# Mutating a nanobody against UPF0237 protein GT601_13760

Target, UPF0237 protein GT601_13760 from Acidaminobacter sp.: MGAIQLKAVITVLGKDRPGIIAKIATALYEREVNIDDISQTIMQGLFTMVMIVDLGKLNTNIEELQAKMQEVENELGMQIRVKREEVFTAMHQI

Starting nanobody, numbered sequentially: QVQLQESGGGLVQAGGSLRLSCAASGSSFIIIGMGWYRQAPGKQREFVAISLGRGDHLAGSVKGRFTISRDNAKNTVYLQMNSLEPEDTAVYYCNVVTRRGEYWGQGTQVTVSA

Here is the predicted structure of the unmutated complex.
């Protein structure tokens, strides 16, 4: 039985402030989500980040992860989007 | 602001190939990432591939069949789609993240017939 690699892209945009990476990374760590790659920049007070994450060991579900990212978005005043790969299975198994 | 011009979609038989392209244009922008997403009817939009410049990442369902590449001089990202299957049928969307924002293309239809 092979594990399906499930990737997602998280984008974070908004006004720079302390704690952005820490809050997002902590939420991911608590859910056993690995960060495979990250590209981040700050220009003139604007924070922009793209993260590639591996959801293969996610200890919750995608809806809970998205709800947590919404919570972090509201707390930080940032735009956070989780854009994922859908798991494809044979139609008769879903 | 940034404008995206997508091209390369169409109808192809299973086993065939298509190449999508997406050119970003506009004034004074720096690209963080360029990629592709797709949405089949009645399904949610899903990640296909992204290039961060120093690294490329593909969804597991297309790894080995699709390749992403960039031409940084033209601010253009390409998706080479080989060994296409009917399950690849979807509208494919270009996505570009810059230092100033995230932009989506209008989508291009890819239809793979059995």
């Amino acid at each position: 039985m092979g594990a399906i690699q499930l990737k997602a892209v998280i984008t974070v945009l908004g006004k720079d402030r302390p704690g952005i990476i820490a809050k997002i990374a902590t939420a991911l760590y608590e859910r056993e989500v690995n960060i495979d790659d990250i590209s981040q920049t700050i220009m003139q007070g604007l924070f922009t980040m793209v993260m590639i994450v591996d959801l293969g060991k996610l200890n919750t579900n995608i809806e809970e992860l998205q709800a947590k990212m919404q919570e972090v978005e509201n707390e930080l005043g940032m735009q956070i989007r989780v854009k994922r790969e859908e798991v494809f299975t044979a139609m008769h198994q879903i | 602001q940034v404008q995206l011009q997508e091209s390369g979609g169409g109808l192809v038989q299973a086993g065939g190939s298509l190449r999508l392209s997406c050119a970003a244009s506009g004034s004074s922008f720096i690209i963080i990432g360029m990629g592709w997403y797709r949405q089949a009817p009645g399904k949610q939009r899903e990640f296909v591939a992204i290039s961060l410049g120093r690294g490329d990442h593909l969804a597991g369902s297309v790894k080995g069949r699709f390749t992403i590449s960039r031409d940084n001089a033209k601010n253009t990202v390409y998706l080479q789609m080989n060994s296409l299957e009917p399950e690849d049928t979807a509208v494919y969307y270009c996505n570009v993240v810059t230092r100033r924002g995230e932009y989506w293309g209008q989508g291009t239809q890819v239809t793979v017939s059995a």

All structures and binding outcomes here came from computation rather than experiment.

## Mutant 1

The nanobody's L52, in CDR2, packed against target strand residues D37, S39, V50 and I52. With L52->F, the mutant scored far below the starting design, which remained the baseline. No reliable pose emerged, perhaps because the rigid ring did not fit where leucine had.

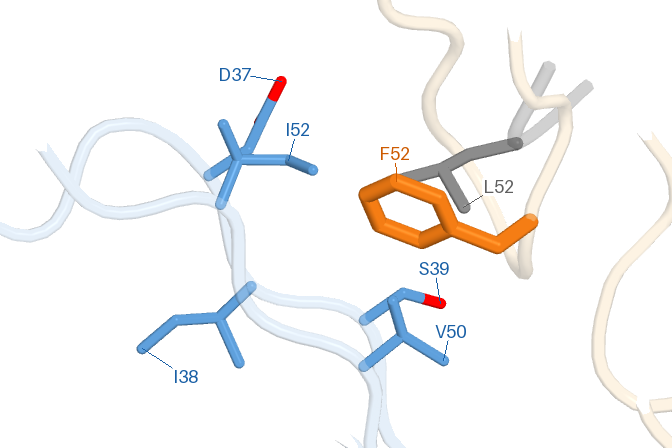
L52->F near target D37, S39, V50 and I52, with the old side chain gray, the new one orange and target residues blue. Here and below, any dashes link polar atoms that lie close in one sampled model; the text goes by what most predictions agree on, which may be fewer bonds.

## Mutant 2

This mutant combined I32->Q in CDR1, I50->L in CDR2 and G101->M in CDR3. I32 had packed against target S39, T41, T48 and V50, and I50 against V9 and I52, while G101 grazed L13. The modelled interface deteriorated sharply. Its placement was uncertain, and no single mutation could be blamed.

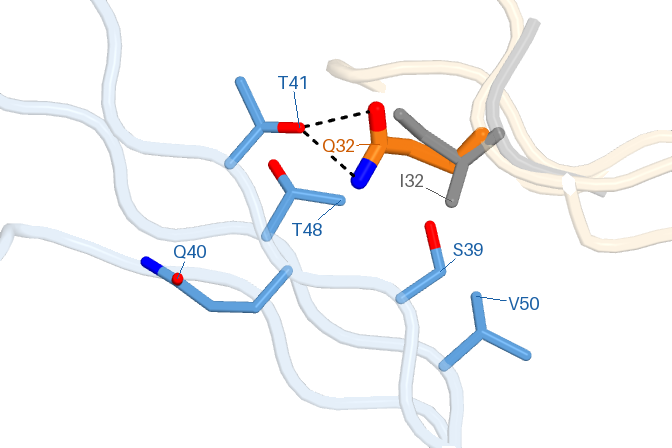
I32->Q beside target S39, T41, T48 and V50.

## Mutant 3

I30->L altered a CDR1 residue without a steady contact. R99->A shortened a CDR3 residue that lay against target T41 and M43 and hydrogen-bonded through its backbone to T48.

The pair was superior by the score and became the baseline. L30 now reached T41, while A99 kept the M43 contact and the backbone bond, which needed no long side chain. Leucine may have covered T41 more favorably than the flexible, charged arginine.

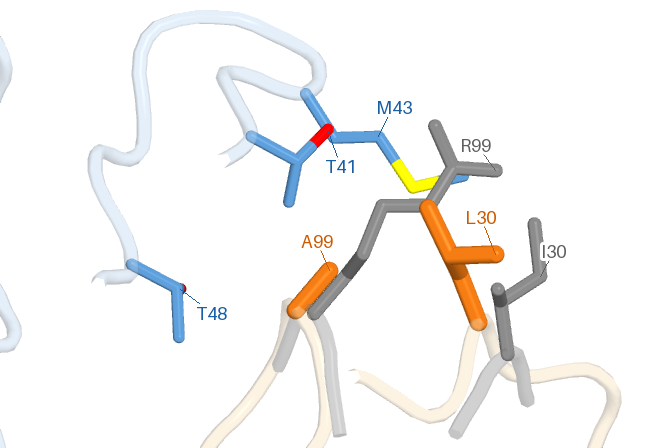
R99->A and I30->L with target T41, M43 and T48.

## Mutant 4

CDR2 received I50->V, L52->I and A59->V. I50 had touched target V9 and I52, L52 had lain against D37, S39, V50 and I52, and A59 against E85. The modelled interaction got much weaker, with no dependable pose. All three replacements were hydrophobic, so size and branching probably mattered somewhere among them.

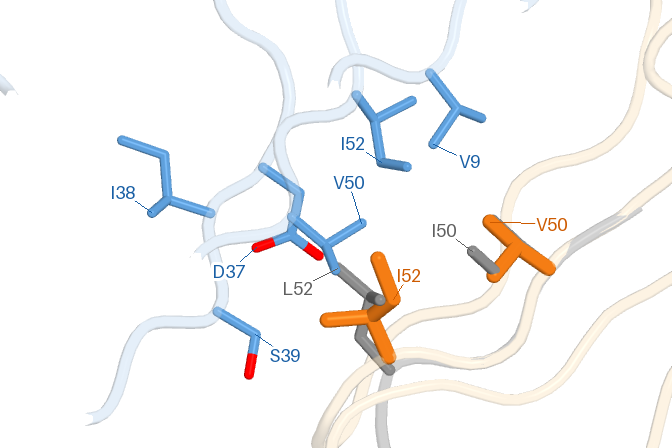
L52->I and I50->V, overlaid on the baseline pose near target V9, D37, V50 and I52.

## Mutant 5

L30->V and A59->K changed residues resting on target T41 and E85, respectively, and E102->G replaced the CDR3 glutamate paired with target K83. The mutant was far inferior by the score and could not be placed reliably. Losing the salt bridge was one plausible cause among three.

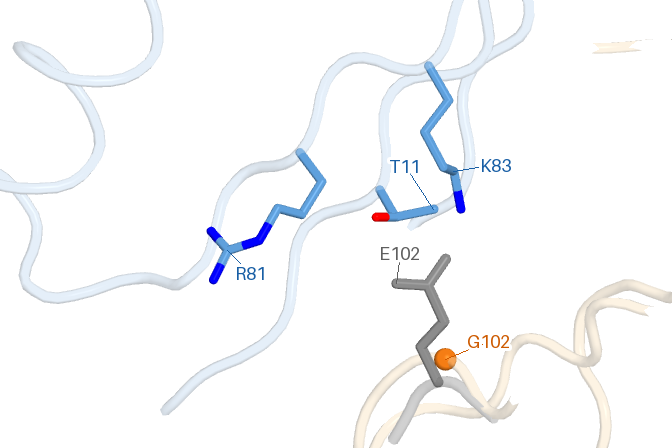
E102->G, overlaid on the baseline pose near target T11, R81 and K83.

## Mutant 6

G33, in CDR1, had no consistent contact with the target. After G33->A, the modelled interface improved, and alanine joined the baseline. The added methyl group packed against target V50, probably filling a small hydrophobic gap. Alanine may also have steadied the backbone.

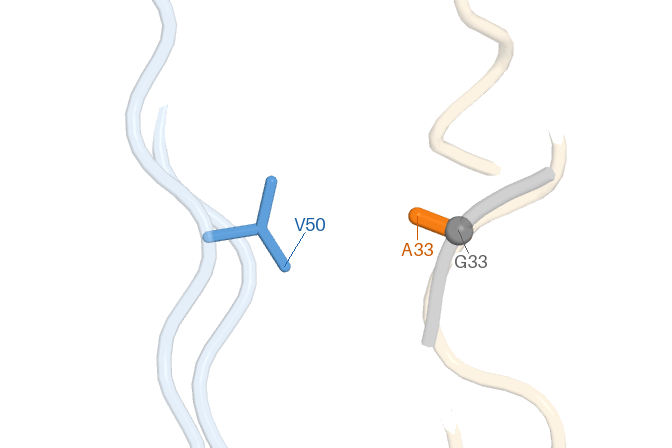
G33->A beside target V50.

## Mutant 7

I50->Y came with T98->D and G101->T in CDR3. I50 had packed against target V9 and I52, whereas T98 and G101 only brushed T48 and L13. This combination scored far below the baseline and gave no trustworthy pose. Tyrosine may have crowded the hydrophobic patch, although either CDR3 mutation could have contributed.

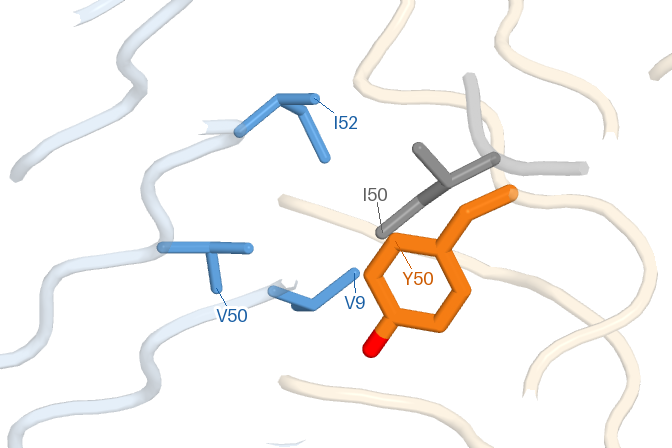
I50->Y with target V9, V50 and I52.

## Mutant 8

F29->D in CDR1 and G53->R in CDR2 changed residues without steady contacts, while I32->H replaced one lying against target S39, T41 and T48. The modelled interaction got stronger, and all three were carried forward.

H32 hydrogen-bonded to those same target residues and also packed against Q40. D29 and R53 merely grazed M43 and S39, and the nanobody's R54 and A99 lost hydrogen bonds to I38 and T48. Histidine's polar ring seemed suited to the hydroxyl-rich patch, but its contribution was not isolated.

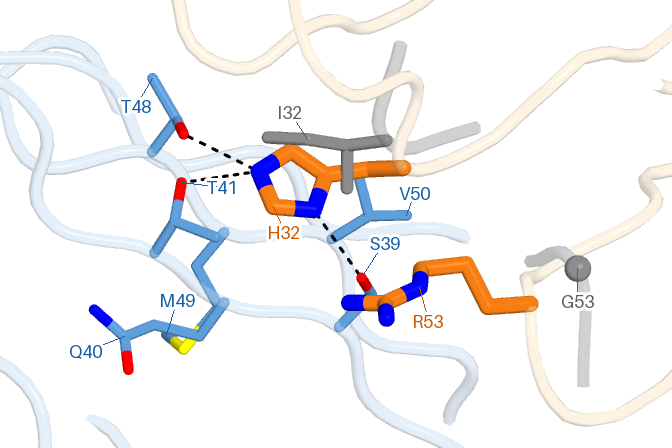
I32->H and G53->R near target S39, Q40, T41 and T48.

## Mutant 9

In CDR3, V97->I enlarged a residue touching target V50, and E102->Q neutralized the partner of K83. The modelled interface deteriorated greatly. I97 still met V50, but Q102 only skimmed T11 and L13. The pose shifted, separating the nanobody's L30 from T41 and A33 from V50. The missing salt bridge, the extra bulk or both may have moved it.

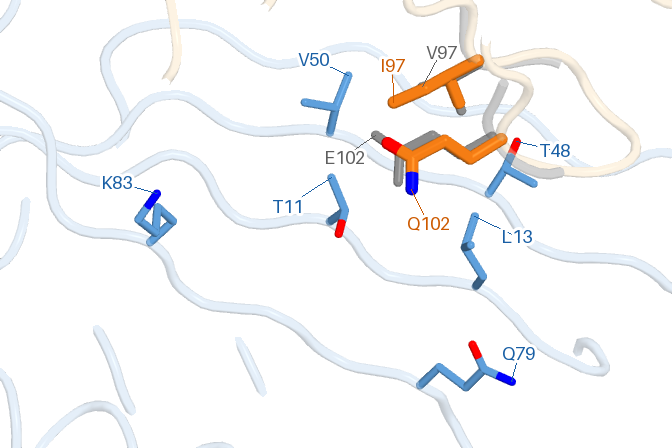
V97->I and E102->Q near target T11, L13, V50 and K83.

## Mutant 10

A99->R restored the original arginine where alanine had rested against target M43. By the score it was inferior, so alanine stayed. R99 touched both T41 and M43, yet the extra contact brought no net benefit. As in mutant 3, a small residue seemed preferable, possibly because confining a long, charged side chain was costly.

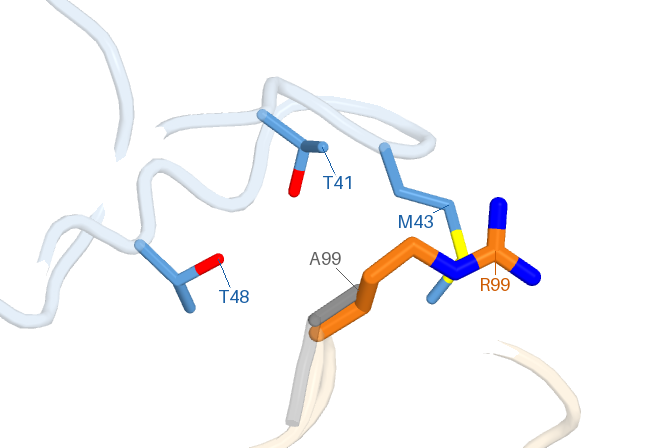
A99->R with target T41, M43 and T48.

## Mutant 11

E102->I alone replaced the glutamate that formed the salt bridge to target K83. The modelled interaction became far weaker, and no reliable pose remained. Isoleucine could not pair with lysine, suggesting that the lost charge had also hurt mutants 5 and 9.

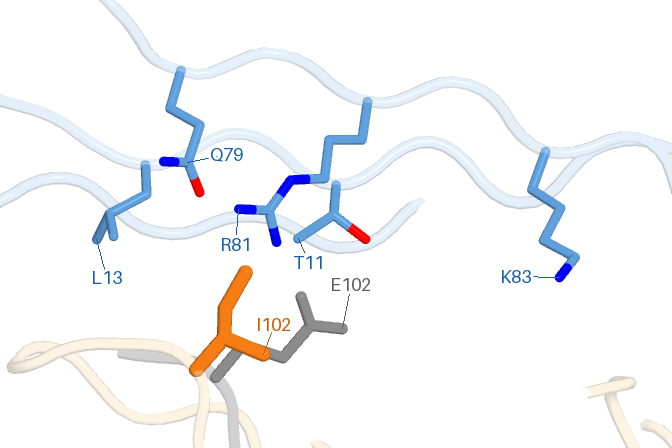
E102->I near target T11, L13 and K83.

## Mutant 12

This mutant carried L52->Y, R53->K and, in CDR3, R100->T. L52 by then packed against target D37, I38 and I52, while R53 grazed S39 and R100 grazed L46 and T48. It scored far below the baseline, with its placement unresolved. The tyrosine, which replaced the only substantial contact, was the likeliest cause.

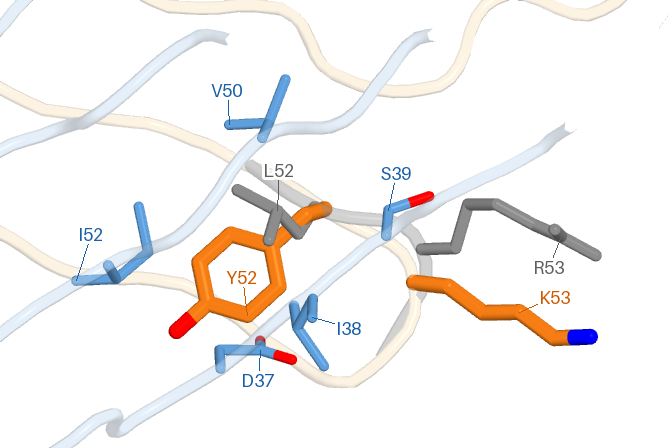
L52->Y and R53->K, overlaid on the baseline pose near target D37, I38, S39 and I52.

## Mutant 13

L52->Y was next made alone, replacing the leucine against target D37, I38 and I52. The modelled interface deteriorated severely, again without a dependable pose. Tyrosine was therefore sufficient to explain mutant 12. Together with mutant 1, this suggested too little room for an aromatic ring.

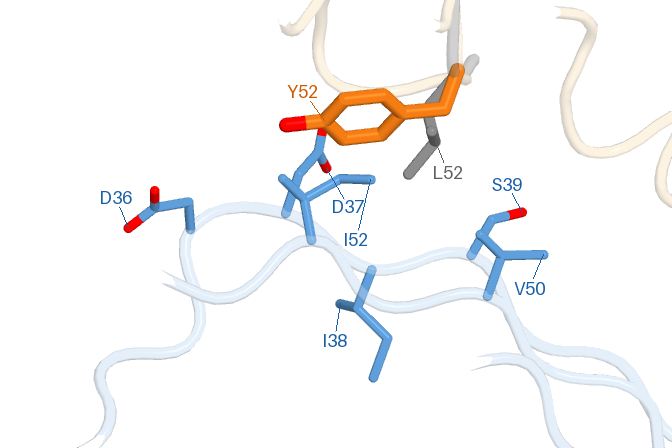
L52->Y, overlaid on the baseline pose near target D37, I38 and I52.

## Mutant 14

T98->L changed a CDR3 residue in only glancing contact with target T48. The modelled interaction got weaker. L98 added no packing, and although the nanobody's A99 regained its backbone bond to T48, H32 lost its bond there and L30 left T41. The effect was probably indirect, through a rearrangement of the loops.

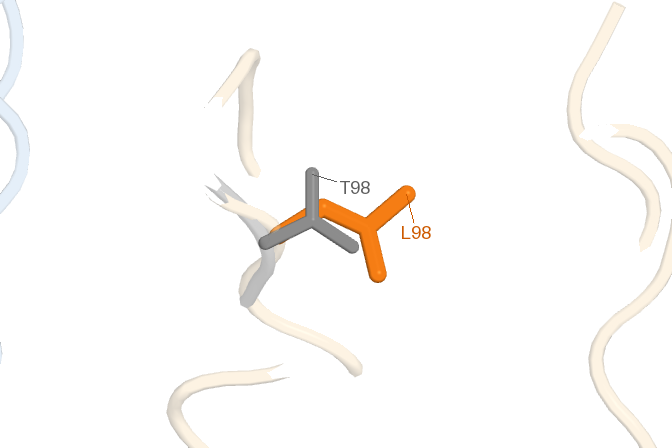
T98->L, with no target residue close enough to be drawn.

## Mutant 15

H32->I removed the histidine bonded to target S39, T41 and T48, and R53->P replaced a residue brushing S39. The mutant scored about level with the baseline, which was retained.

I32 packed against S39, T41, T48, M49 and V50 and bonded to S39 through its backbone, while A99 recovered its bond to T48. Packing apparently could substitute for histidine's hydrogen bonds, at least alongside P53, so the source of mutant 8's gain remained uncertain.

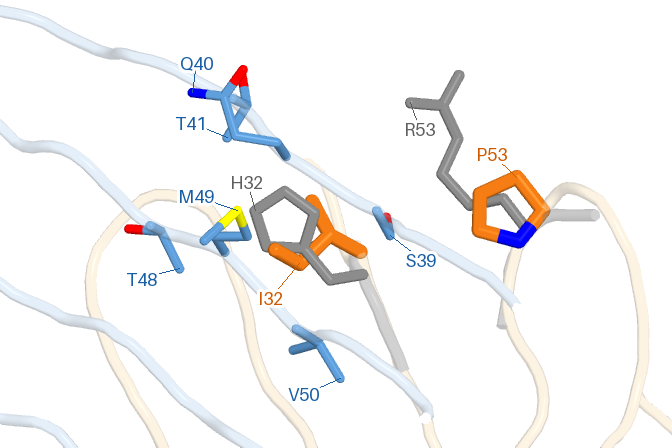
H32->I and R53->P near target S39, T41, T48 and V50.

## Mutant 16

I50->L reshaped the residue against target V9 and I52, and E102->Y replaced the partner of K83. The pair proved far inferior by the score. L50 kept both contacts, and Y102 packed against T11 and L13 and hydrogen-bonded to the backbones of V12 and M49. However, the salt bridge disappeared, and the nanobody's L30, H32 and A33 all lost interactions. The tyrosine's new contacts probably could not offset those losses, though L50 may have contributed.

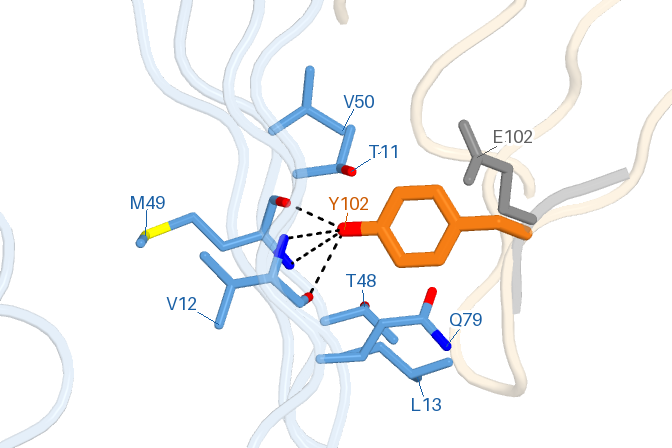
E102->Y near target T11, V12, L13 and M49.

## Mutant 17

H32->T, H57->V and A99->S touched all three CDRs. H32 had bonded to target S39, T41 and T48, H57 had bonded to D37 and packed against I52, and A99 had rested on M43. The modelled interface deteriorated drastically, leaving no credible pose. Valine could not supply the side-chain bond to D37, but the three effects could not be separated.

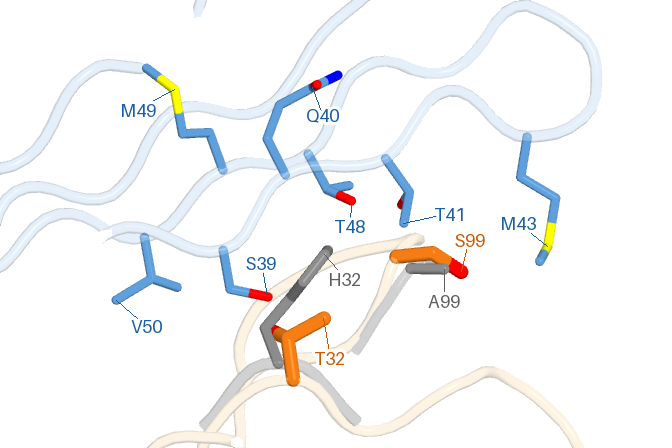
H32->T and A99->S, overlaid on the baseline pose near target S39, T41, M43 and T48.

## The final design and the target's preferences

Mutant 8 was the best overall, carrying F29->D, I30->L, I32->H, G33->A, G53->R and R99->A. It scored far above the starting design, and its interface was predicted with confidence.

Final nanobody: QVQLQESGGGLVQAGGSLRLSCAASGSSDLIHAMGWYRQAPGKQREFVAISLRRGDHLAGSVKGRFTISRDNAKNTVYLQMNSLEPEDTAVYYCNVVTARGEYWGQGTQVTVSA

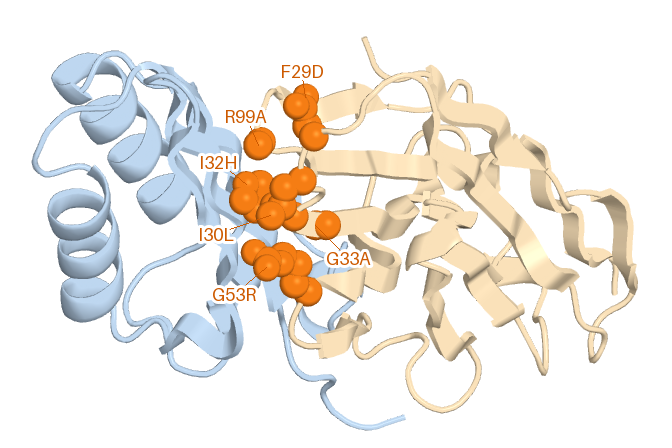
The whole final complex, with the target pale blue, the nanobody pale orange and side chains differing from the start as orange spheres.

The predictions favored compact, nonpolar side chains over the target's strands: the nanobody's I50 and L52 around V9 and I52, A33 and V97 on V50, L30 on T41 and A99 on M43. The S39, T41 and T48 patch accepted histidine or isoleucine at nanobody position 32. Target K83 appeared to need the acidic E102, since every mutant lacking it fared far worse, and D37 had a hydrogen-bond partner in H57. Framework residues Y37, Q44, E46, F47, G60 and W104 held the target's K83 to E86 stretch, but were never varied.

The predictions argued against aromatic rings at nanobody position 52, arginine at 99, leucine at 98 and loss of the charge at 102. Replacements at 50, 57, 59, 97 and 101 appeared only in low-scoring combinations, so the evidence for keeping those residues was weaker.